The target is an AlpA family phage regulatory protein from Burkholderiales, a member of a group of small DNA-binding regulators. The chain shown may be one domain of it.

Target sequence: MAEKTNVVSIKPAYLDRHSVAAFVSLSVVAMERAVVAGTFPKPRQLTKQRVGWLVRDVEAWCESRPTSSILPVANCGQRAELVGQALQP

The starting design is an antibody Fv, a heavy-chain and a light-chain variable domain. Residues are numbered sequentially along each chain, so the numbers do not follow an antibody numbering scheme.

Starting design: VH: QVQLVQSGAEVKKPGASVKVSCKASGYTFTDYLMHWVRQAPGQRLEWMGWIFPDDGLTKYSQKFQGRVTITRDTSASTAYMELSSLRSEDTAVYYCAGVDKELGLYGTLAYWGQGTLVTVSS VL: DIQMTQSPSTLSASVGDRVTITCRASQSISYYLAWYQQKPGKAPKLLIYDASNLQSGVPSRFSGSGSGTEFTLTISSLQPDDFATYYCQQDLGQPLTFGQGTKVEIK

The design sits on a patch of the target built from helix residues R17, E32, R33, V35 and V36, strand residues R44 and Q45, and the loop residues K42, P43 and K48. The heavy-chain covers the helical side. Its L33, W50 and F52 pack against target V36, with F52 also against R33, while D54 and D55 form salt bridges with R33. In the third heavy-chain loop, K101 pairs with target E32, E102 pairs with R17, and Y106 hydrogen-bonds to E32 and packs on E32, V35, V36 and P43. The backbones of K101 and L103 hydrogen-bond to R17 and Q45.

The light-chain covers the other side. Its Y31 and Y32 pack on target R44 and K42, Y49 hydrogen-bonds to the backbone of K48, D50 hydrogen-bonds to Q45, D91 forms a salt bridge with K42, and Q94 reaches the backbone of V36.

Everything here is computed, not measured: the structures are models, and each verdict on binding comes from a model's own score of the interface. Each round changes the best design so far, called the parent.

## Round 1: heavy-chain D55G/G104F

The first swap removes an acidic side chain from the second heavy-chain loop, where D55 forms a salt bridge with target R33. The second puts a large aromatic ring in the third loop, where G104 only grazes target R17, P43 and V51.

The model says D55G/G104F weakens the interface with the target, so the parent stays. Neither new residue is placed with confidence. A likely reason is the loss of the negative charge facing R33, though the pair cannot show how much each swap contributes.

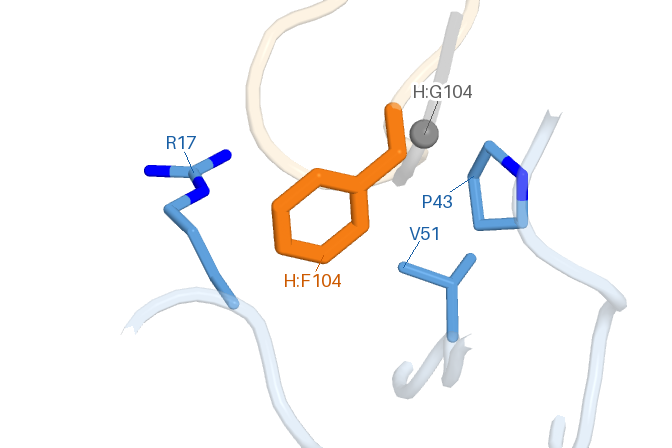
Heavy-chain G104F near target R17, P43 and V51, with the old side chain in gray, the new one in orange and the target's residues in blue. Here and below, any dashes link polar atoms that lie close in one sampled model; the text follows the consensus of the predictions, so the two can differ.

## Round 2: heavy-chain K101R

K101 lies in the third heavy-chain loop. Its backbone hydrogen-bonds to target R17 and its side chain forms a salt bridge with E32. The swap keeps the positive charge but changes the group that carries it.

K101R is expected to improve binding, and it becomes the parent. R101 keeps both contacts and also packs on R17 and E32, although its charge now lies close to the like charge of R17. Nearby, heavy-chain L103 gains packing on Q49. The larger arginine probably makes more of E32 than lysine does, enough to outweigh the crowding of positive charge.

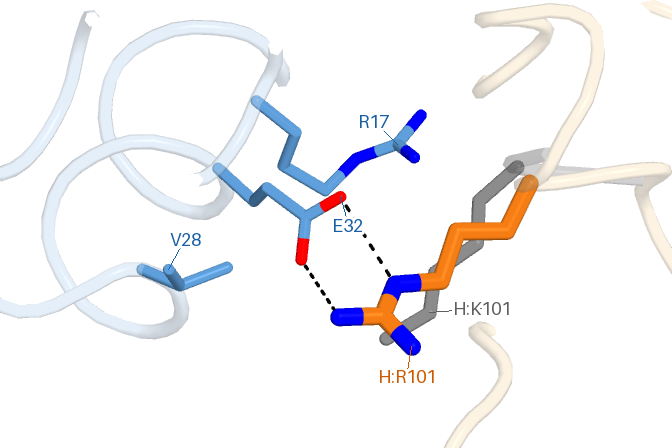
Heavy-chain K101R near target R17, V28 and E32.

## Round 3: heavy-chain D55Y/L105T

D55 again gives up its salt bridge with target R33, this time to a bulky, uncharged tyrosine. In the third loop, L105 touches Q45 only lightly, and threonine makes that position smaller and more polar.

Against the parent, D55Y/L105T is predicted to be much weaker, and it is dropped. The model settles on no reliable position for either new side chain. Tyrosine cannot supply the negative charge that R33 meets in the parent, which may explain part of the drop, but the two swaps remain entangled.

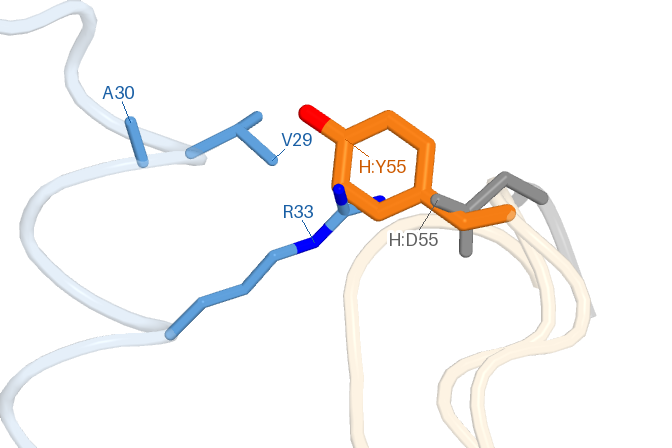
Heavy-chain D55Y, laid onto the earlier design's pose, near target V29, A30 and R33.

## Round 4: heavy-chain L105N

Here L105 changes alone, from a greasy side chain to a polar one of similar size. In the parent it makes only slight contact with target Q45.

The L105N variant is thought to leave this binder far less able to bind the target, so the parent stays. N105 has no dependable placement. The loss looks too large for so light a contact, and the contacts do not explain it. One possibility is that the leucine matters more to the antibody's own loop than to the target.

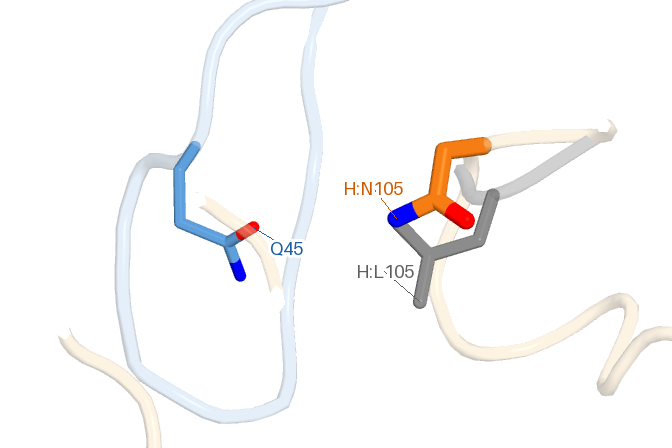
Heavy-chain L105N near target Q45.

## Round 5: heavy-chain G104F, light-chain Y31I

Heavy-chain G104F returns, at a glycine that brushes target R17, P43 and V51. With it, the first light-chain loop loses the aromatic ring of Y31, which lightly touches P43 and R44, and takes a smaller aliphatic isoleucine.

The model says G104F/Y31I weakens the interface with the target severely, and the parent is kept. Neither replacement is confidently positioned. Phenylalanine may simply be too large for the space that glycine occupies, but this round cannot separate its effect from the loss of the tyrosine.

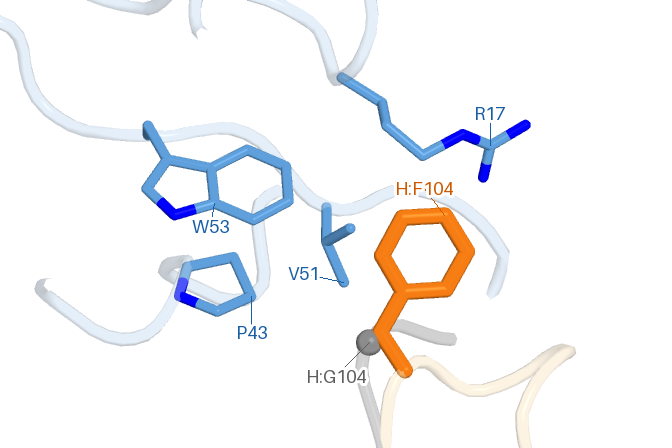
Heavy-chain G104F near target R17, P43, V51 and W53.

## Round 6: light-chain Y49W/D91E

Both swaps are conservative. Y49, a framework residue, packs on target Q45 and hydrogen-bonds to the backbone of K48; tryptophan is a larger aromatic. D91, in the third light-chain loop, holds K42 with a salt bridge and a backbone hydrogen bond; glutamate keeps the charge on a longer side chain.

Y49W/D91E is expected to weaken binding, so neither swap is carried forward. Both new side chains are left without a trusted pose. Since aromatic character and charge are both retained, the added size is the likelier problem, at one position or both.

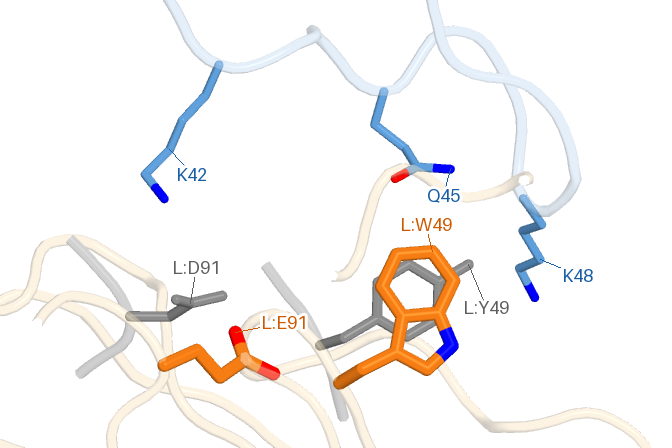
Light-chain Y49W and D91E near target K42, Q45 and K48.

## Round 7: heavy-chain L57I/L103S

L57, in the second heavy-chain loop, only skims target R33, and isoleucine is a close relative. L103 does more: its backbone hydrogen-bonds to Q45 and its side chain packs on Q49. Serine leaves little side chain there.

Against the parent, L57I/L103S is predicted to be far weaker, and the parent remains. Neither new residue is modelled with confidence. Serine is probably too small to replace the leucine's packing on Q49, though the pair does not prove that L103S is responsible.

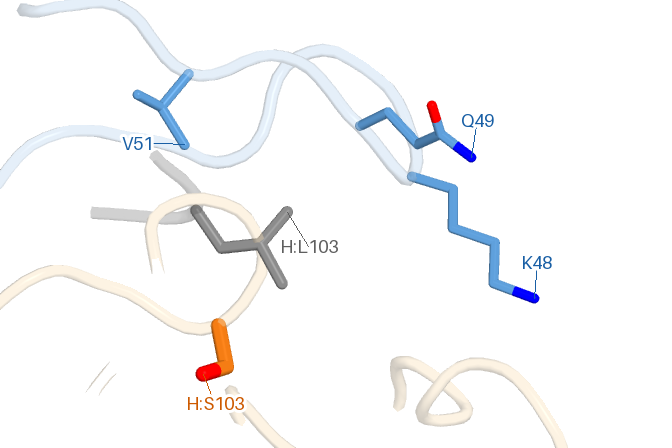
Heavy-chain L103S, laid onto the earlier design's pose, near target K48, Q49 and V51.

## Round 8: heavy-chain F52G, light-chain Y49R

F52 packs on target R33 and V36 from the second heavy-chain loop, and glycine removes its whole side chain. Light-chain Y49, which packs on Q45 and hydrogen-bonds to the backbone of K48, becomes a positively charged arginine.

The F52G/Y49R variant is thought to leave this binder less able to bind the target, and it is set aside. No firm pose emerges for either residue. Losing the aromatic surface of F52 over R33 and V36 is a plausible cause, but the light-chain swap may share the blame.

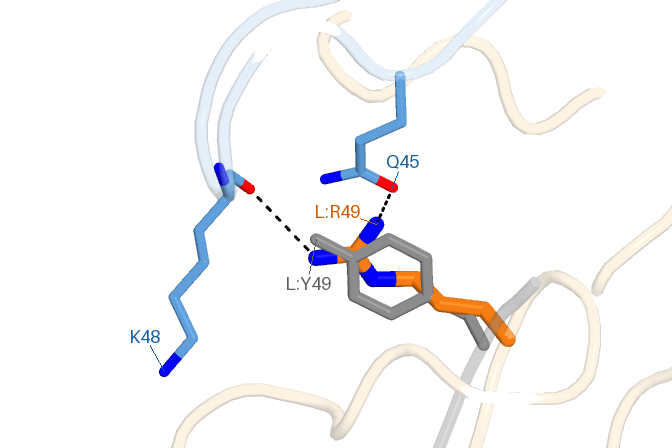
Light-chain Y49R near target Q45 and K48.

## Round 9: heavy-chain L57D/G107L

L57 skims target R33, and the swap puts an acidic group there. G107, in the third loop, has no steady contact with the target, and leucine gives it a hydrophobic side chain.

The model says L57D/G107L strengthens the interface with the target, and the pair becomes the parent. The new contacts are modest: D57 still only grazes R33, and L107 lightly touches V36. Heavy-chain Y106 stops packing on P43, and light-chain D50 stops packing on Q45. A negative charge near R33 is a reasonable source of the gain, but the pair leaves the credit undivided.

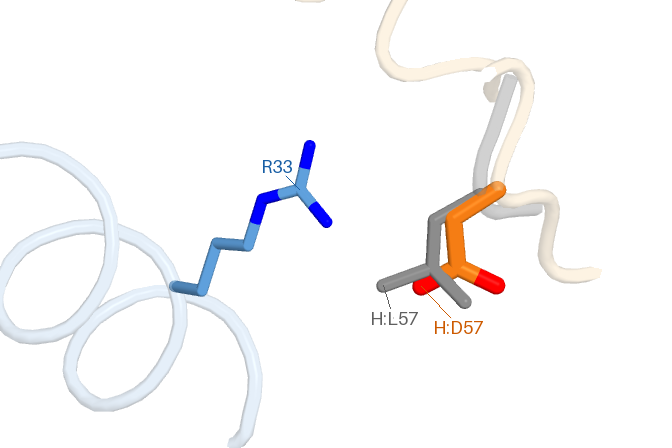
Heavy-chain L57D near target R33.

## Round 10: heavy-chain E102Q/L105N

E102 forms a salt bridge with target R17, and glutamine keeps much of its shape without the charge. L105N returns as well; in this parent, L105 has no steady contact with the target.

E102Q/L105N is expected to weaken binding severely, so the parent stays. Neither side chain finds a confident position. The lost charge opposite R17 probably hurts, but L105N alone already gives a large predicted loss, so the share due to E102Q is unknown.

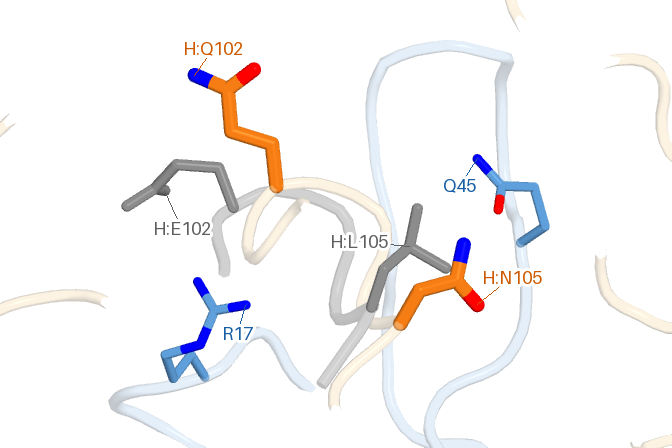
Heavy-chain E102Q and L105N near target R17 and Q45.

## Round 11: light-chain L92N/Q94Y

Both swaps fall in the third light-chain loop. L92 makes no steady contact with the target, and asparagine makes it polar. Q94 hydrogen-bonds to the backbone of V36, and tyrosine brings an aromatic ring that can still hydrogen-bond.

Against the parent, L92N/Q94Y is predicted to be stronger, and it is carried forward as the new parent. N92 now lightly touches K42, and Y94 keeps the hydrogen bond to V36. A polar side chain probably suits the surroundings of charged K42 better than leucine, though the gain cannot be divided between the swaps.

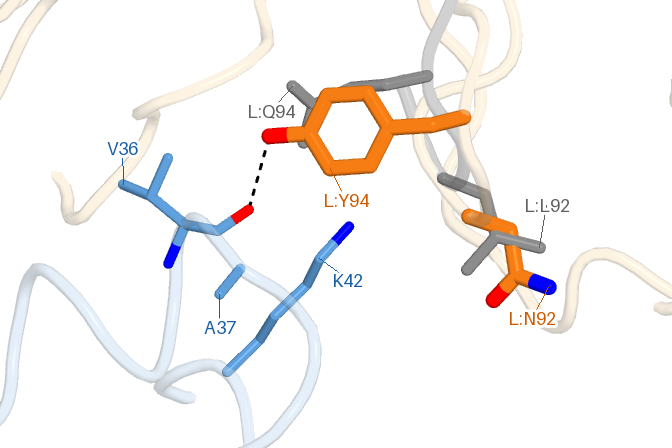
Light-chain Q94Y and L92N near target V36, A37 and K42.

## Round 12: heavy-chain Y106H, light-chain D50S

Y106 is a hub of the third heavy-chain loop, hydrogen-bonding to target E32 and packing on E32, V35 and V36. Histidine is smaller. Light-chain D50 hydrogen-bonds to Q45, and serine is shorter and uncharged.

The Y106H/D50S variant is thought to leave this binder far less able to bind the target, and the parent is retained. Neither replacement has a reliable pose. Histidine likely covers less of the surface that tyrosine packs against, but D50S could also contribute.

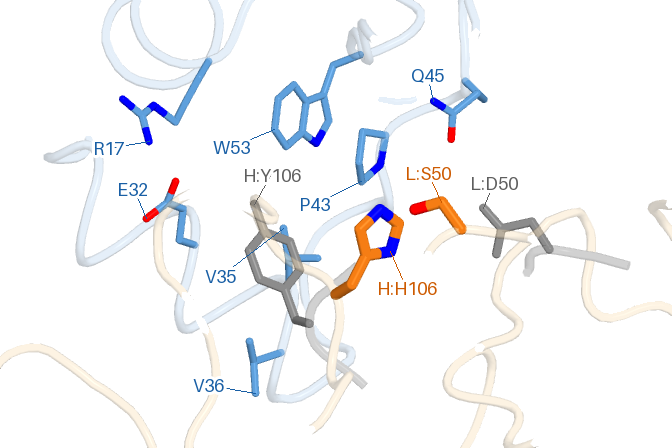
Heavy-chain Y106H and light-chain D50S near target R17, E32, V35, V36, P43, Q45 and W53.

## Round 13: heavy-chain W50V/L107W

W50 packs its broad ring on target V36, while L107 touches the same valine lightly. The swaps shrink the first and enlarge the second.

The model says W50V/L107W weakens the interface with the target by a wide margin, so the parent stays. W107 does gain packing on V36 and a hydrogen bond to its backbone, but V50 has no steady contact. On the light-chain, Y31 loses its hydrogen bond to R44, Y49 its packing on Q45, and Y94 its hydrogen bond to V36. The bulk of W107 may push the light-chain away, though the loss of W50 is an equally open explanation.

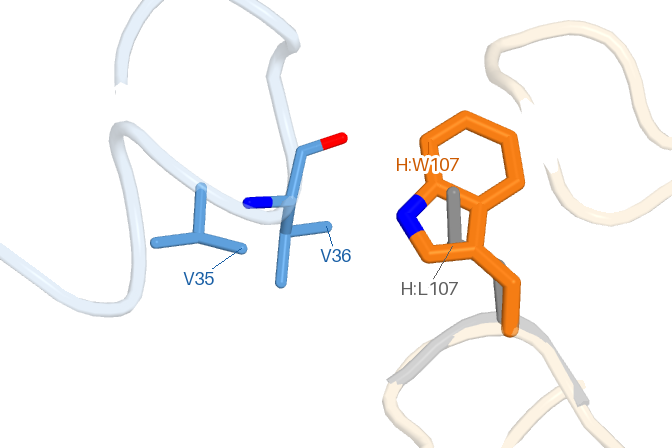
Heavy-chain L107W near target V35 and V36.

## Round 14: heavy-chain L103R

L103 hydrogen-bonds to target Q45 through its backbone and packs on Q49 through its side chain. Arginine is longer and positively charged.

L103R is expected to leave binding as is, and the parent is not replaced. R103 keeps the backbone bond to Q45 and gives up the packing on Q49, while its side chain hydrogen-bonds to the backbone of K48. One contact seems to pay for the other.

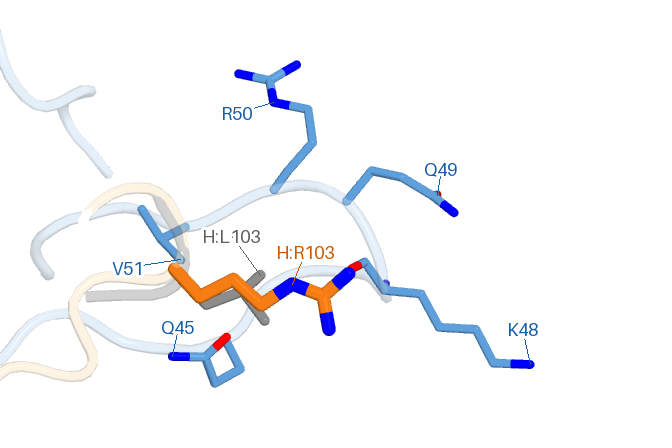
Heavy-chain L103R near target Q45, K48, Q49, R50 and V51.

## Round 15: heavy-chain L107K

L107 changes alone here, from a hydrophobic side chain that lightly touches target V36 to a positively charged one.

Against the parent, L107K is predicted to be far weaker, and it is rejected. K107 lies close to K42, another positive charge, and the touch on V36 disappears. Heavy-chain L103 and light-chain D50 also lose their hydrogen bonds to Q45. Repulsion between the two lysines is the likely cause.

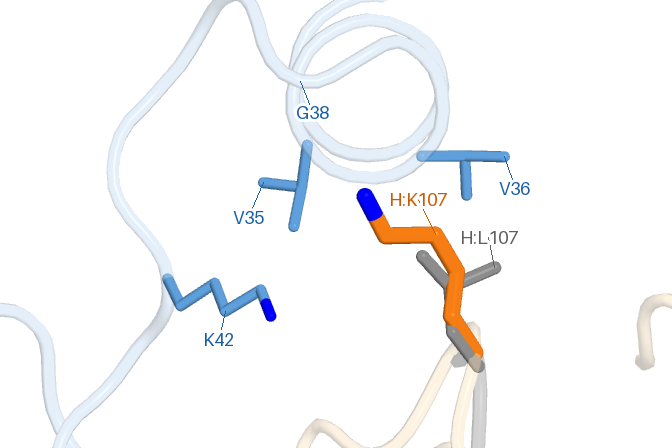
Heavy-chain L107K near target V35, V36, G38 and K42.

## Round 16: heavy-chain R101N

R101 hydrogen-bonds to target R17 through its backbone and forms a salt bridge with E32, despite sitting near the like charge of R17. Asparagine is shorter and neutral.

The R101N variant is thought to leave this binder far less able to bind the target, so the parent stands. N101 keeps the backbone bond to R17 but not the salt bridge with E32. Losing that charge pairing probably accounts for much of the drop.

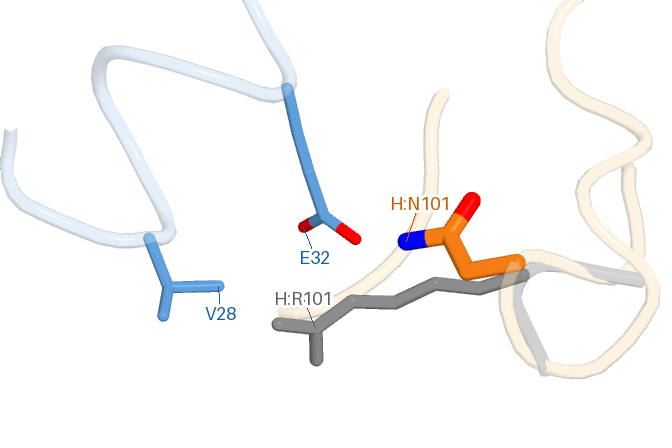
Heavy-chain R101N near target V28 and E32.

## The final design

The overall best is the parent from round 11. It carries heavy-chain K101R, L57D and G107L with light-chain L92N and Q94Y, and is predicted to bind far better than the starting design. Confidence in its modelled interface is only moderate.

Final design: VH: QVQLVQSGAEVKKPGASVKVSCKASGYTFTDYLMHWVRQAPGQRLEWMGWIFPDDGDTKYSQKFQGRVTITRDTSASTAYMELSSLRSEDTAVYYCAGVDRELGLYLTLAYWGQGTLVTVSS VL: DIQMTQSPSTLSASVGDRVTITCRASQSISYYLAWYQQKPGKAPKLLIYDASNLQSGVPSRFSGSGSGTEFTLTISSLQPDDFATYYCQQDNGYPLTFGQGTKVEIK

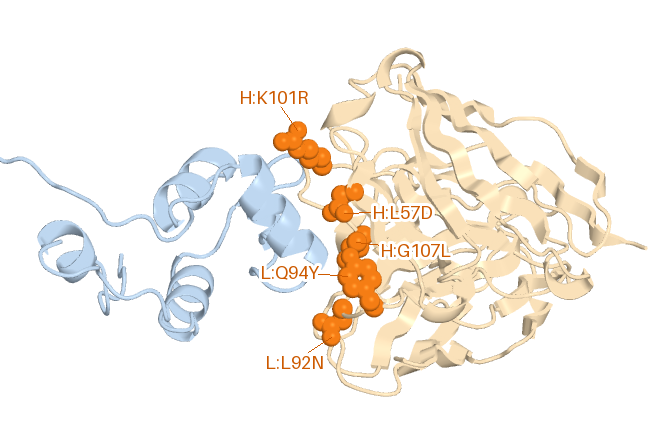
The whole final complex, with the target in pale blue, the binder in pale orange and the side chains that differ from the start as orange spheres.

## What this target wants from a binder

The predictions favor matching the target's charges. Target E32 calls for a positive side chain at heavy-chain 101, where arginine outranks lysine and asparagine fares far worse. Target R33 and R17 favor acids at heavy-chain 55 and 102, although every swap there came with another. An acid at heavy-chain 57 belongs to a successful pair, and D54 is untested. On the light-chain, D91 suits K42, and even glutamate does poorly there when paired with Y49W.

Around V36, the predictions favor keeping the aromatics W50, F52 and Y106 on the heavy-chain, again with the doubt that paired swaps leave. Heavy-chain 107 accepts leucine, but lysine brings a harmful positive charge near K42. Tyrosine at light-chain 94 keeps its hold on the V36 backbone within a favorable pair.

Heavy-chain 103 tolerates leucine or arginine, perhaps because its backbone does part of the work, while serine appears only in a poor pair. Heavy-chain L105 is best left alone: asparagine is costly there even by itself, for reasons the contacts do not show. Phenylalanine at heavy-chain 104 is also best avoided, since both pairs containing it lose ground.